# Shaping a minibinder for a MarR family regulator

How can a small helical protein grip a surface that mixes hydrophobic side chains with long, positively charged ones? The first reward close packing, while the second need polar partners or access to water. That is the problem posed by this site on a DNA-binding MarR family transcriptional regulator from Bacteroidota.

Target sequence: MKDFALELGCLGFTMRLKRLADALIQDGKRMYKELGVDIEPNWYVIFRLLKREGEMSVTEISERIGMAHPSVIALTNKMMKAGYLSSNQCTDDSRRRLLNLSDKALEALPQLEEIWNAGERGVINALEGTNTMEILSLIEQRFSEKGFRERTIEELNKNS

Starting binder, 82 residues: NNAELIVDLFQEFYFEFSDADDDDQVDVLEKFVDDVEENFQVSDELRKIFKNFAKMIKDADDDVDKDDLIDFFELVYDEIMQ

In silico complex, binder last:
């Protein structure tokens, strides 16, 4: 009922975005549990990437999805322990390790893709008429061009 | 390249460390340190980073967690890539 984050005006922007993202991630976890699927929501991008591109190193994954190296390592290690990824030494360089989808992952993919396609249809329905994806892209573009730090410093300088 | 090599070394370290019993974790770290020393010039600051993490492993109160490992990687990576 009373949500103090709404009272913060535009300065509450970052908190409201994080709060919404966290809620959607939590809801996704409940969805997978109810469907009897033992994956986490953030594994989706790794499944899609490796299915499309084939085996990749952690560095290549990091570059393609824009995640820091240690975050990719932790994420893919968890997927490996769950049995969805395998690692192999590179044929040309025995010190390089490539990650690939395991047989368990390949067998699960038809079901997972069905769930993800249904999830996409659900998001399309929820966002219908809102222009949310366009607005999100615009926000991303504006803050990549001039971030919160720079914008704040500029406003502070207007008072001097 | 150097960035890919340190990432590959840490990936192997992370996997082995995550599976190791407490008694074996120091041995896994020592293997990682040896691998880094074979492939990179190791500064005094990097040696300090290794020693501090070894001390963290040996201190008894809490197990080393994922965030500790991520922090350790970032310190090592930043020092090597200077």
């Amino acid at each position: 009922m009373k949500d103090f984050a709404l009272e913060l005006g535009c300065l509450g922007f970052t908190m409201r975005l994080k709060r919404l993202a966290d809620a959607l991630i939590q809801d996704g976890k409940r969805m997978y549990k109810e469907l009897g699927v033992d994956i986490e929501p953030n594994w989706y991008v790794i499944f899609r990437l490796l299915k499309r591109e084939g085996e990749m190193s952690v560095t290549e994954i990091s570059e393609r999805i824009g995640m820091a190296h240690p975050s990719v390592i932790a994420l893919t290690n968890k997927m490996m322990k769950a049995g969805y990824l395998s690692s192999n030494q590179c044929t040309d360089d025995s010190r390089r390790r490539l990650l690939n989808l395991s047989d368990k992952a390949l067998e699960a993919l038809p079901q997972l893709e069905e769930i993800w396609n249904a999830g996409e249809r659900g998001v399309i329905n929820a966002l219908e008429g809102t222009n949310t994806m366009e607005i999100l892209s615009l926000i991303e573009q504006r803050f990549s061009e001039k971030g919160f730090r720079e914008r704040t410093i500029e406003e502070l300088n207007k008072n001097s | 390249n150097n960035a890919e090599l340190i990432v590959d070394l840490f990936q192997e370290f992370y996997f082995e460390f995550s599976d190791a019993d407490d008694d074996d974790q120091v041995d896994v770290l020592e293997k990682f340190v040896d691998d880094v020393e074979e492939n990179f010039q190791v500064s005094d600051e990097l040696r300090k980073i290794f020693k501090n993490f070894a001390k963290m492993i040996k201190d008894a109160d809490d197990d080393v967690d994922k965030d500790d490992l991520i922090d350790f990687f970032e310190l090592v990576y930043d020092e090597i890539m200077q």

The binder initially meets the target mainly through helix 1, with help from helices 2 and 4. Every structure and change in binding described here is computed, not measured. Each round makes swaps in the binder and compares the result with the reference, the best design so far.

## Round 1

Would Ser18Thr + Tyr77Phe be a step backward for this binder? No, it is a predicted step forward, and both swaps enter the reference.

On helix 1, Thr18 keeps serine's backbone hydrogen bond with target Lys81 and adds hydrogen bonds to target Asn77 and Lys81. Its methyl group may help orient the hydroxyl. Position 77, on helix 4, only grazes target His69 before and after, while binder Glu4 loses its salt bridge to target Arg96. The new bonds could explain the gain, but neither swap is tested alone.

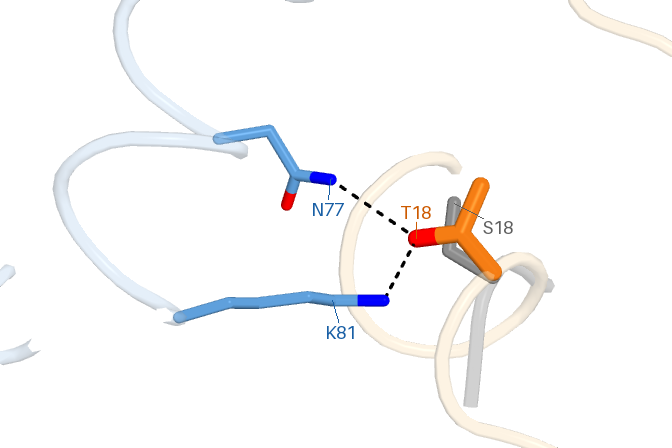
Ser18Thr beside target Asn77 and Lys81, with the old side chain gray, the new one orange and target residues blue. These views use one predicted model apiece and draw its polar contacts as dashes; the description keeps to bonds found in a majority of the models.

## Round 2

If Glu12Asp + Tyr14Lys were made, would binding suffer? Yes, predicted binding falls sharply, with no reliable pose. The reference stays.

Both sites lie on helix 1. Glu12 only brushes target Arg97, but Tyr14 rests against target Ile73, Ala74 and Asn77. Trading that broad ring for a flexible, charged chain is the likelier cause.

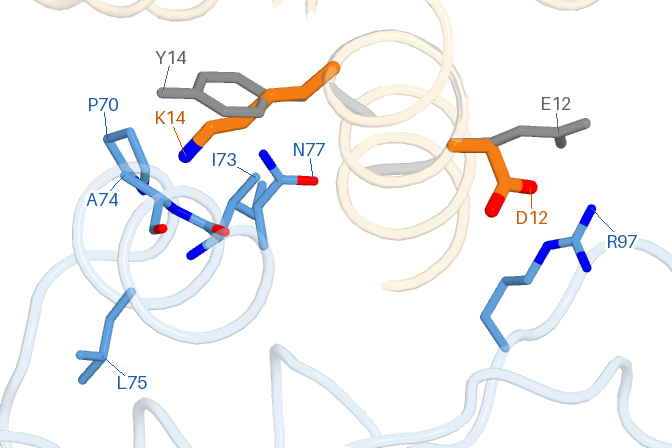
Tyr14Lys + Glu12Asp overlaid on the reference pose, near target Ile73, Ala74, Asn77 and Arg97.

## Round 3

Is Asp8Ala + Phe77Leu bad news for binding? Yes, the prediction is far worse and the binder's placement uncertain, so both are dropped.

Asp8, on helix 1, lies against target Arg96, and alanine offers that basic loop no polar partner. Phe77 hardly meets the target, though its ring may support the binder's fold. Either loss could matter.

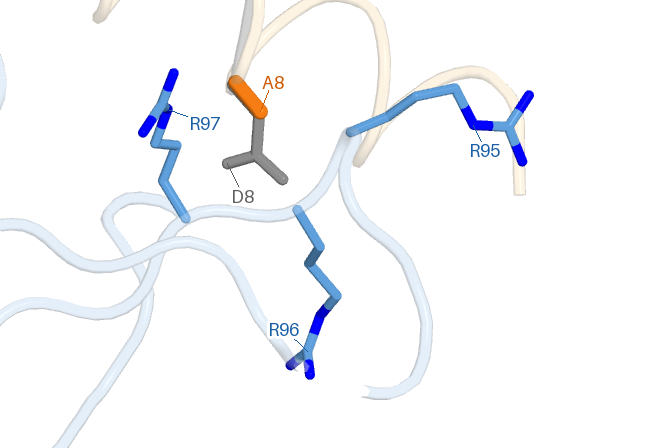
Asp8Ala overlaid on the reference pose, near target Arg95, Arg96 and Arg97.

## Round 4

Would Glu12Trp + Phe73Leu set the binder back? Yes, by a wide predicted margin, with no dependable pose. Neither is kept.

Phe73, on helix 4, packs against target His69 and Pro70, rings that leucine probably covers less well. Trp12 also puts bulk in place of an acid near target Arg97, so the cause remains open.

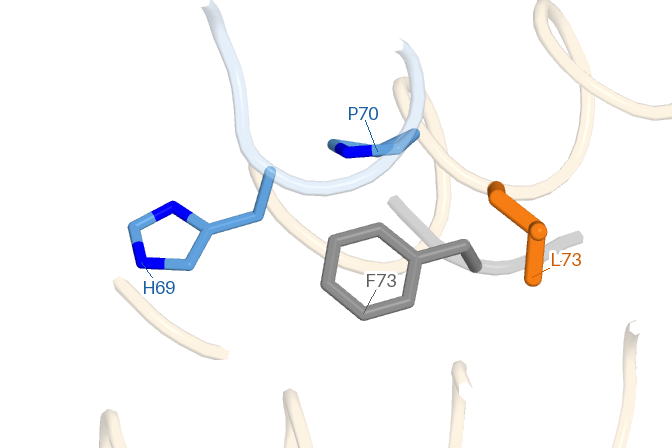
Phe73Leu beside target His69 and Pro70.

## Round 5

With Tyr14His + Phe73Tyr, would binding weaken? Yes, it is predicted to weaken greatly, and no pose can be trusted. The reference stands.

Histidine offers a smaller, more polar ring to target Ile73 and Ala74, while tyrosine brings a hydroxyl toward target His69 and Pro70. Both sites stay aromatic, which suggests that aromaticity alone is not enough.

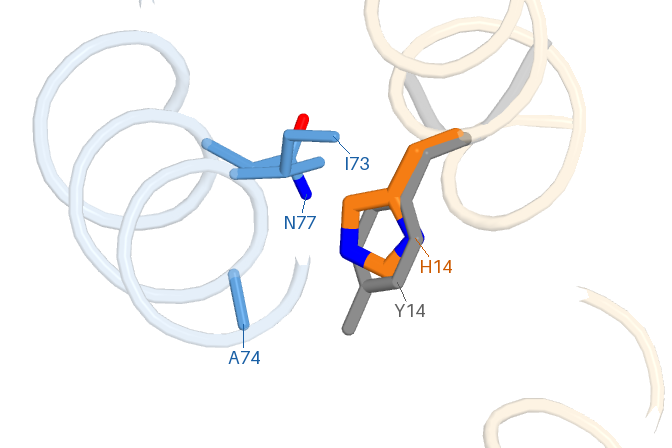
Tyr14His overlaid on the reference pose, near target Ile73, Ala74 and Asn77.

## Round 6

Does Val7Arg + Phe10Val spell trouble? Yes, computed binding is much worse and the pose unresolved, so the pair is discarded.

Val7, on helix 1, nestles against target Val58 and His69, where a long, charged arginine may not fit. Nearby Phe10 only skims target Ile73, but shrinking it could loosen the binder's core.

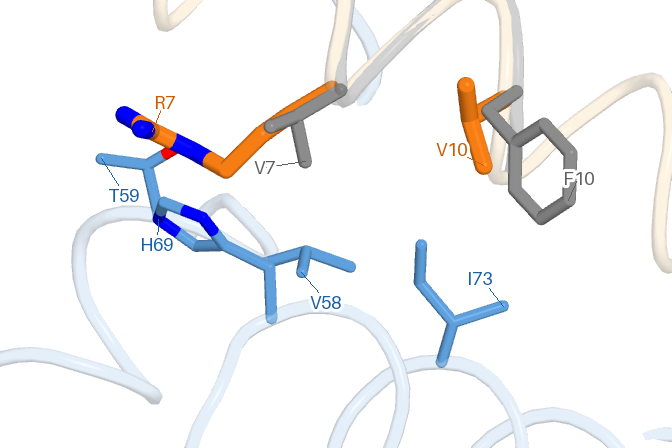
Val7Arg + Phe10Val overlaid on the reference pose, near target Val58, Thr59, His69 and Ile73.

## Round 7

Would Leu5Tyr + Phe73Gln be a step backward? Yes, a large one in the prediction, which finds no convincing pose. Neither carries forward.

Leu5, on helix 1, leans on target Arg95, and tyrosine demands more room there. Glutamine at 73 replaces the ring facing target His69 and Pro70 with a polar amide, plausibly sacrificing packing.

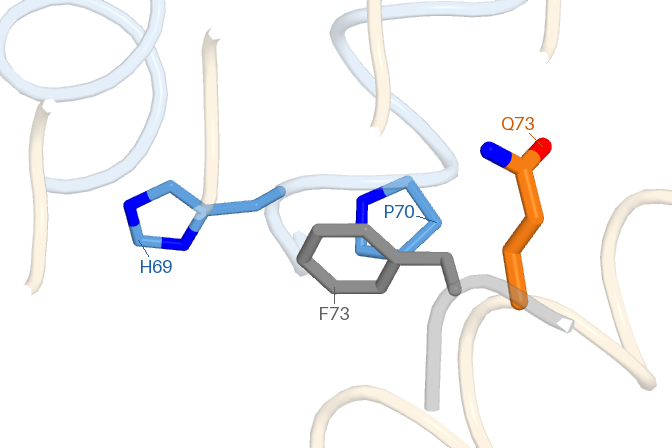
Phe73Gln beside target His69 and Pro70.

## Round 8

If Asp8Asn + Tyr14Trp were made, would binding suffer? No, it is predicted to improve, and this becomes the reference.

Trp14 keeps tyrosine's contacts with target Ile73 and Ala74 and reaches Pro70 in place of Asn77. A larger ring seems suited to this nonpolar patch, though the swaps share the credit. Asn8 leaves target Arg96 and lightly touches Arg95 and Arg97. Binder Glu4 regains its salt bridge, and binder Gln11 and Phe15 engage target Asn77, while Thr18 loses some hydrogen bonding.

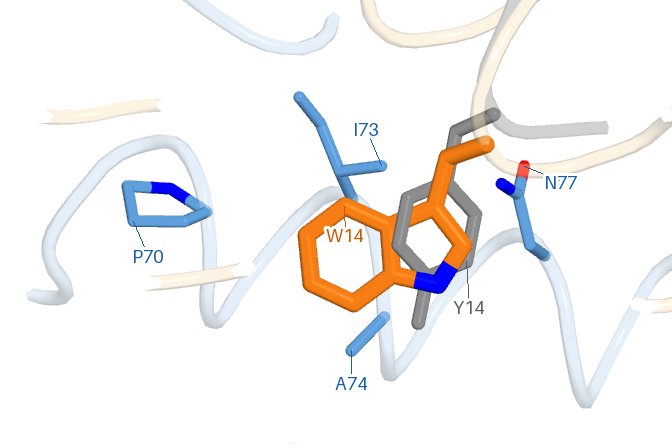
Tyr14Trp beside target Pro70, Ile73, Ala74 and Asn77.

## Round 9

Is Ala3Glu bad news for binding? No, predicted binding rises, and the swap joins the reference.

Ala3, near the start of helix 1, makes no lasting contact. Glutamate reaches far enough to pack against target Thr59 and hydrogen-bond to His69. This swap is isolated, so the gain is its own, probably through those new contacts.

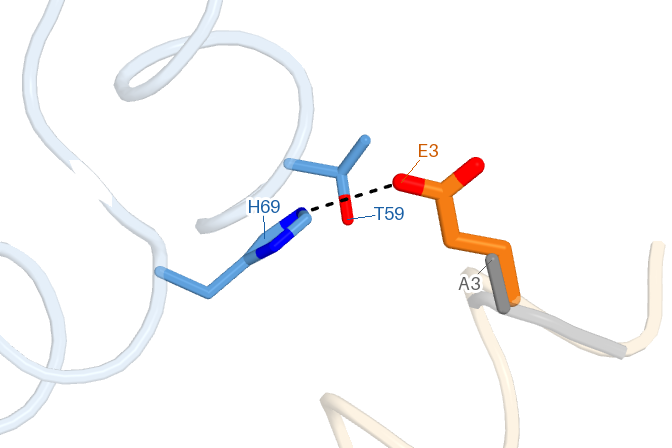
Ala3Glu beside target Thr59 and His69.

## Round 10

Would Leu5Phe + Phe15Ile cost the binder ground? Yes, a great deal by the prediction, so both are rejected.

Phe5 meets target Arg95 as leucine does. Farther along helix 1, Phe15 spreads over target Asn77, Met80 and Lys81, whereas Ile15 only grazes the first two. The shorter, branched side chain probably cannot span this surface. Binder Asn8 also loses its packing against target Arg97.

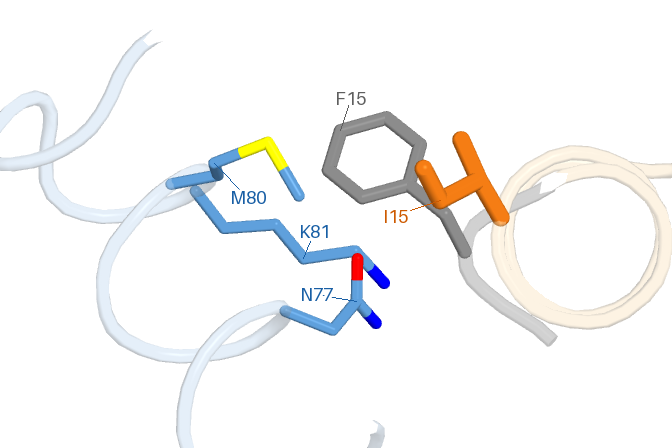
Phe15Ile beside target Asn77, Met80 and Lys81.

## Round 11

If Glu4Val were made, would binding suffer? Yes, modelled binding is plainly worse, and Glu4 stays.

This helix 1 glutamate hydrogen-bonds to target Ser57, packs against Thr59 and Arg96, and forms a salt bridge with Arg96. Valine retains only the Arg96 packing. The lost interactions apparently outweigh any relief from repulsion by nearby target Glu60.

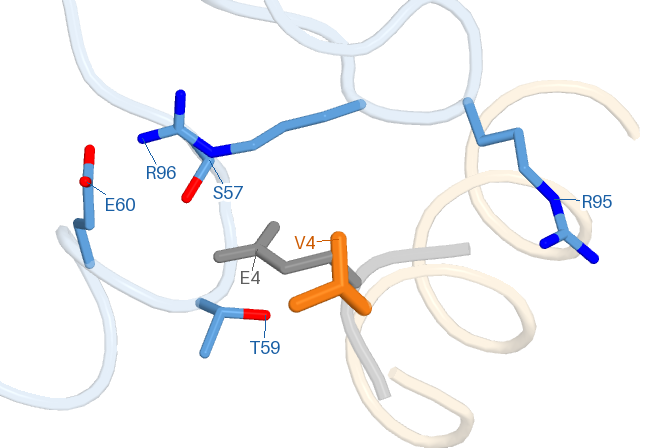
Glu4Val beside target Ser57, Thr59, Glu60 and Arg96.

## Round 12

Does Lys66Glu + Glu74Asn hurt binding? No, the prediction improves, and both helix 4 swaps enter the reference.

Lys66 hardly reaches target Ala74. Glu66 packs against it and forms a salt bridge with target Lys78, so charge complementarity is a likely contributor. Binder position 74 goes from no stable contact to brushing target Pro70. Elsewhere, binder Trp14 and Thr18 regain target Asn77 as Phe15 loses it, among other shifts.

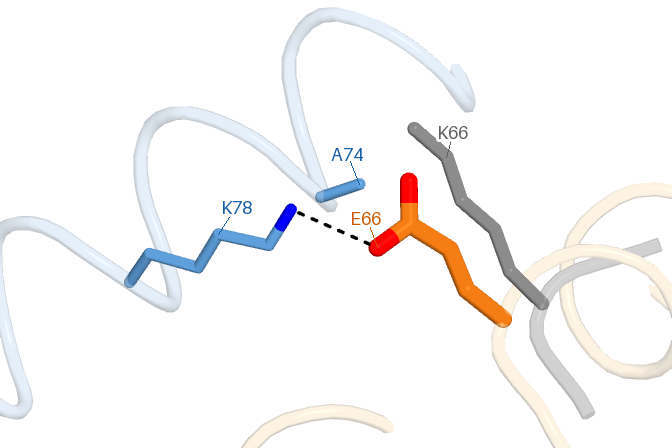
Lys66Glu beside target Ala74 and Lys78.

## Round 13

Would Val7Trp + Glu66Trp be a step backward? Yes, predicted binding drops steeply, and the reference is unchanged.

Trp7 hydrogen-bonds to target His69 and reaches Pro70 and Ile73, but gives up Val58. Binder Glu3 loses its contacts and Glu4 its bond to target Ser57, suggesting that the bulk displaces them. Trp66 still meets target Ala74 but cannot form the Lys78 salt bridge.

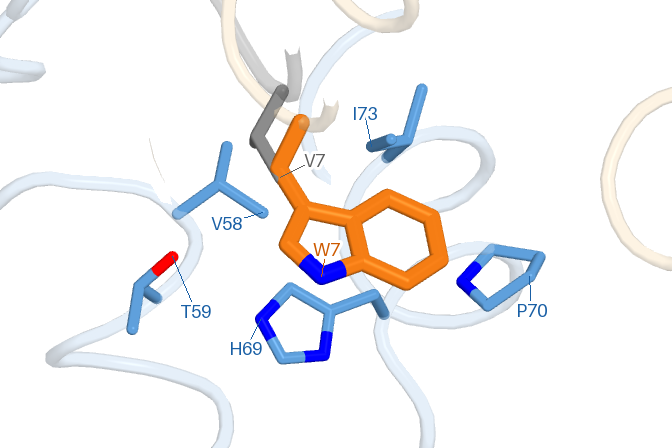
Val7Trp beside target Val58, Thr59, His69, Pro70 and Ile73.

## Round 14

With Glu12Met + Phe77Gln, would binding weaken? Yes, severely in the prediction, and the binder adopts a different pose. Neither is retained.

Glu12 by now forms a salt bridge with target Arg97, while neutral Met12 holds no contact. Binder position 77 goes from skimming target His69 to skimming Asn77. The lost charge pair may explain the shift, as might a polar residue unsettling helix 4.

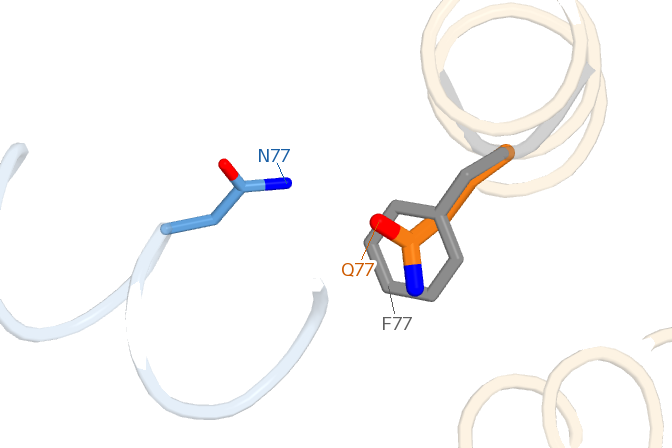
Phe77Gln near target Asn77, with the old binder overlaid on the new pose.

## Round 15

Is Glu66Lys + Phe73Tyr bad news for binding? Yes, computed binding is plainly worse, so the reference holds.

Tyr73 preserves the packing against target His69, Pro70 and Ile73 and adds a hydrogen bond to His69. Lys66, however, forfeits the salt bridge to target Lys78 and most contact with Ala74. That reversal could explain the decline, leaving tyrosine's own effect uncertain.

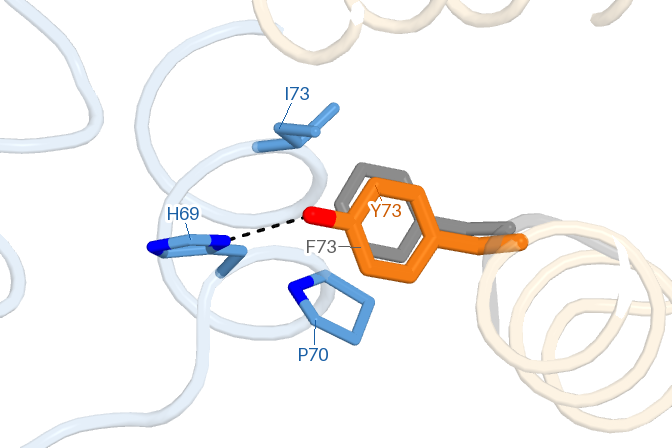
Phe73Tyr beside target His69, Pro70 and Ile73.

## What this target wants

The best design comes from round 12 and carries Ala3Glu + Asp8Asn + Tyr14Trp + Ser18Thr + Lys66Glu + Glu74Asn + Tyr77Phe. It is predicted to bind far better than the start, with a confidently modelled interface.

Final binder: NNEELIVNLFQEFWFEFTDADDDDQVDVLEKFVDDVEENFQVSDELRKIFKNFAKMIKDADDDVDEDDLIDFFNLVFDEIMQ

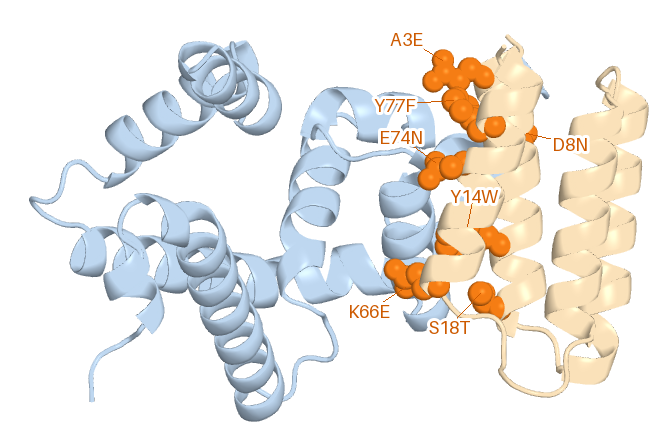
The final complex, with the target pale blue, the binder pale orange and side chains that differ from the start as orange spheres.

The predictions favor large aromatic rings at the center: binder Trp14 and Phe73 over the target helix running from His69 to Asn77, and Phe15 against target Met80 and Lys81. Compact binder Val7 suits target Val58 and His69, with Leu5, Gln11 and Ile70 supplying further packing.

Around this center, they favor acids at binder positions 4, 12, 19 and 66, paired respectively with target Arg96, Arg97, Lys81 and Lys78. Hydrogen bonds complete the rim: binder Glu3 to target His69, Asn8 to Gln89, Arg97 and the Arg95 backbone, and Thr18 to Asn77 and Lys81.

The predictions argue against shrinking the central rings or making them more polar, enlarging position 7, removing salt-bridging acids, or replacing binder Phe77 with a nonaromatic residue. Only the swaps at positions 3 and 4 are tested alone, so the other preferences remain inferences.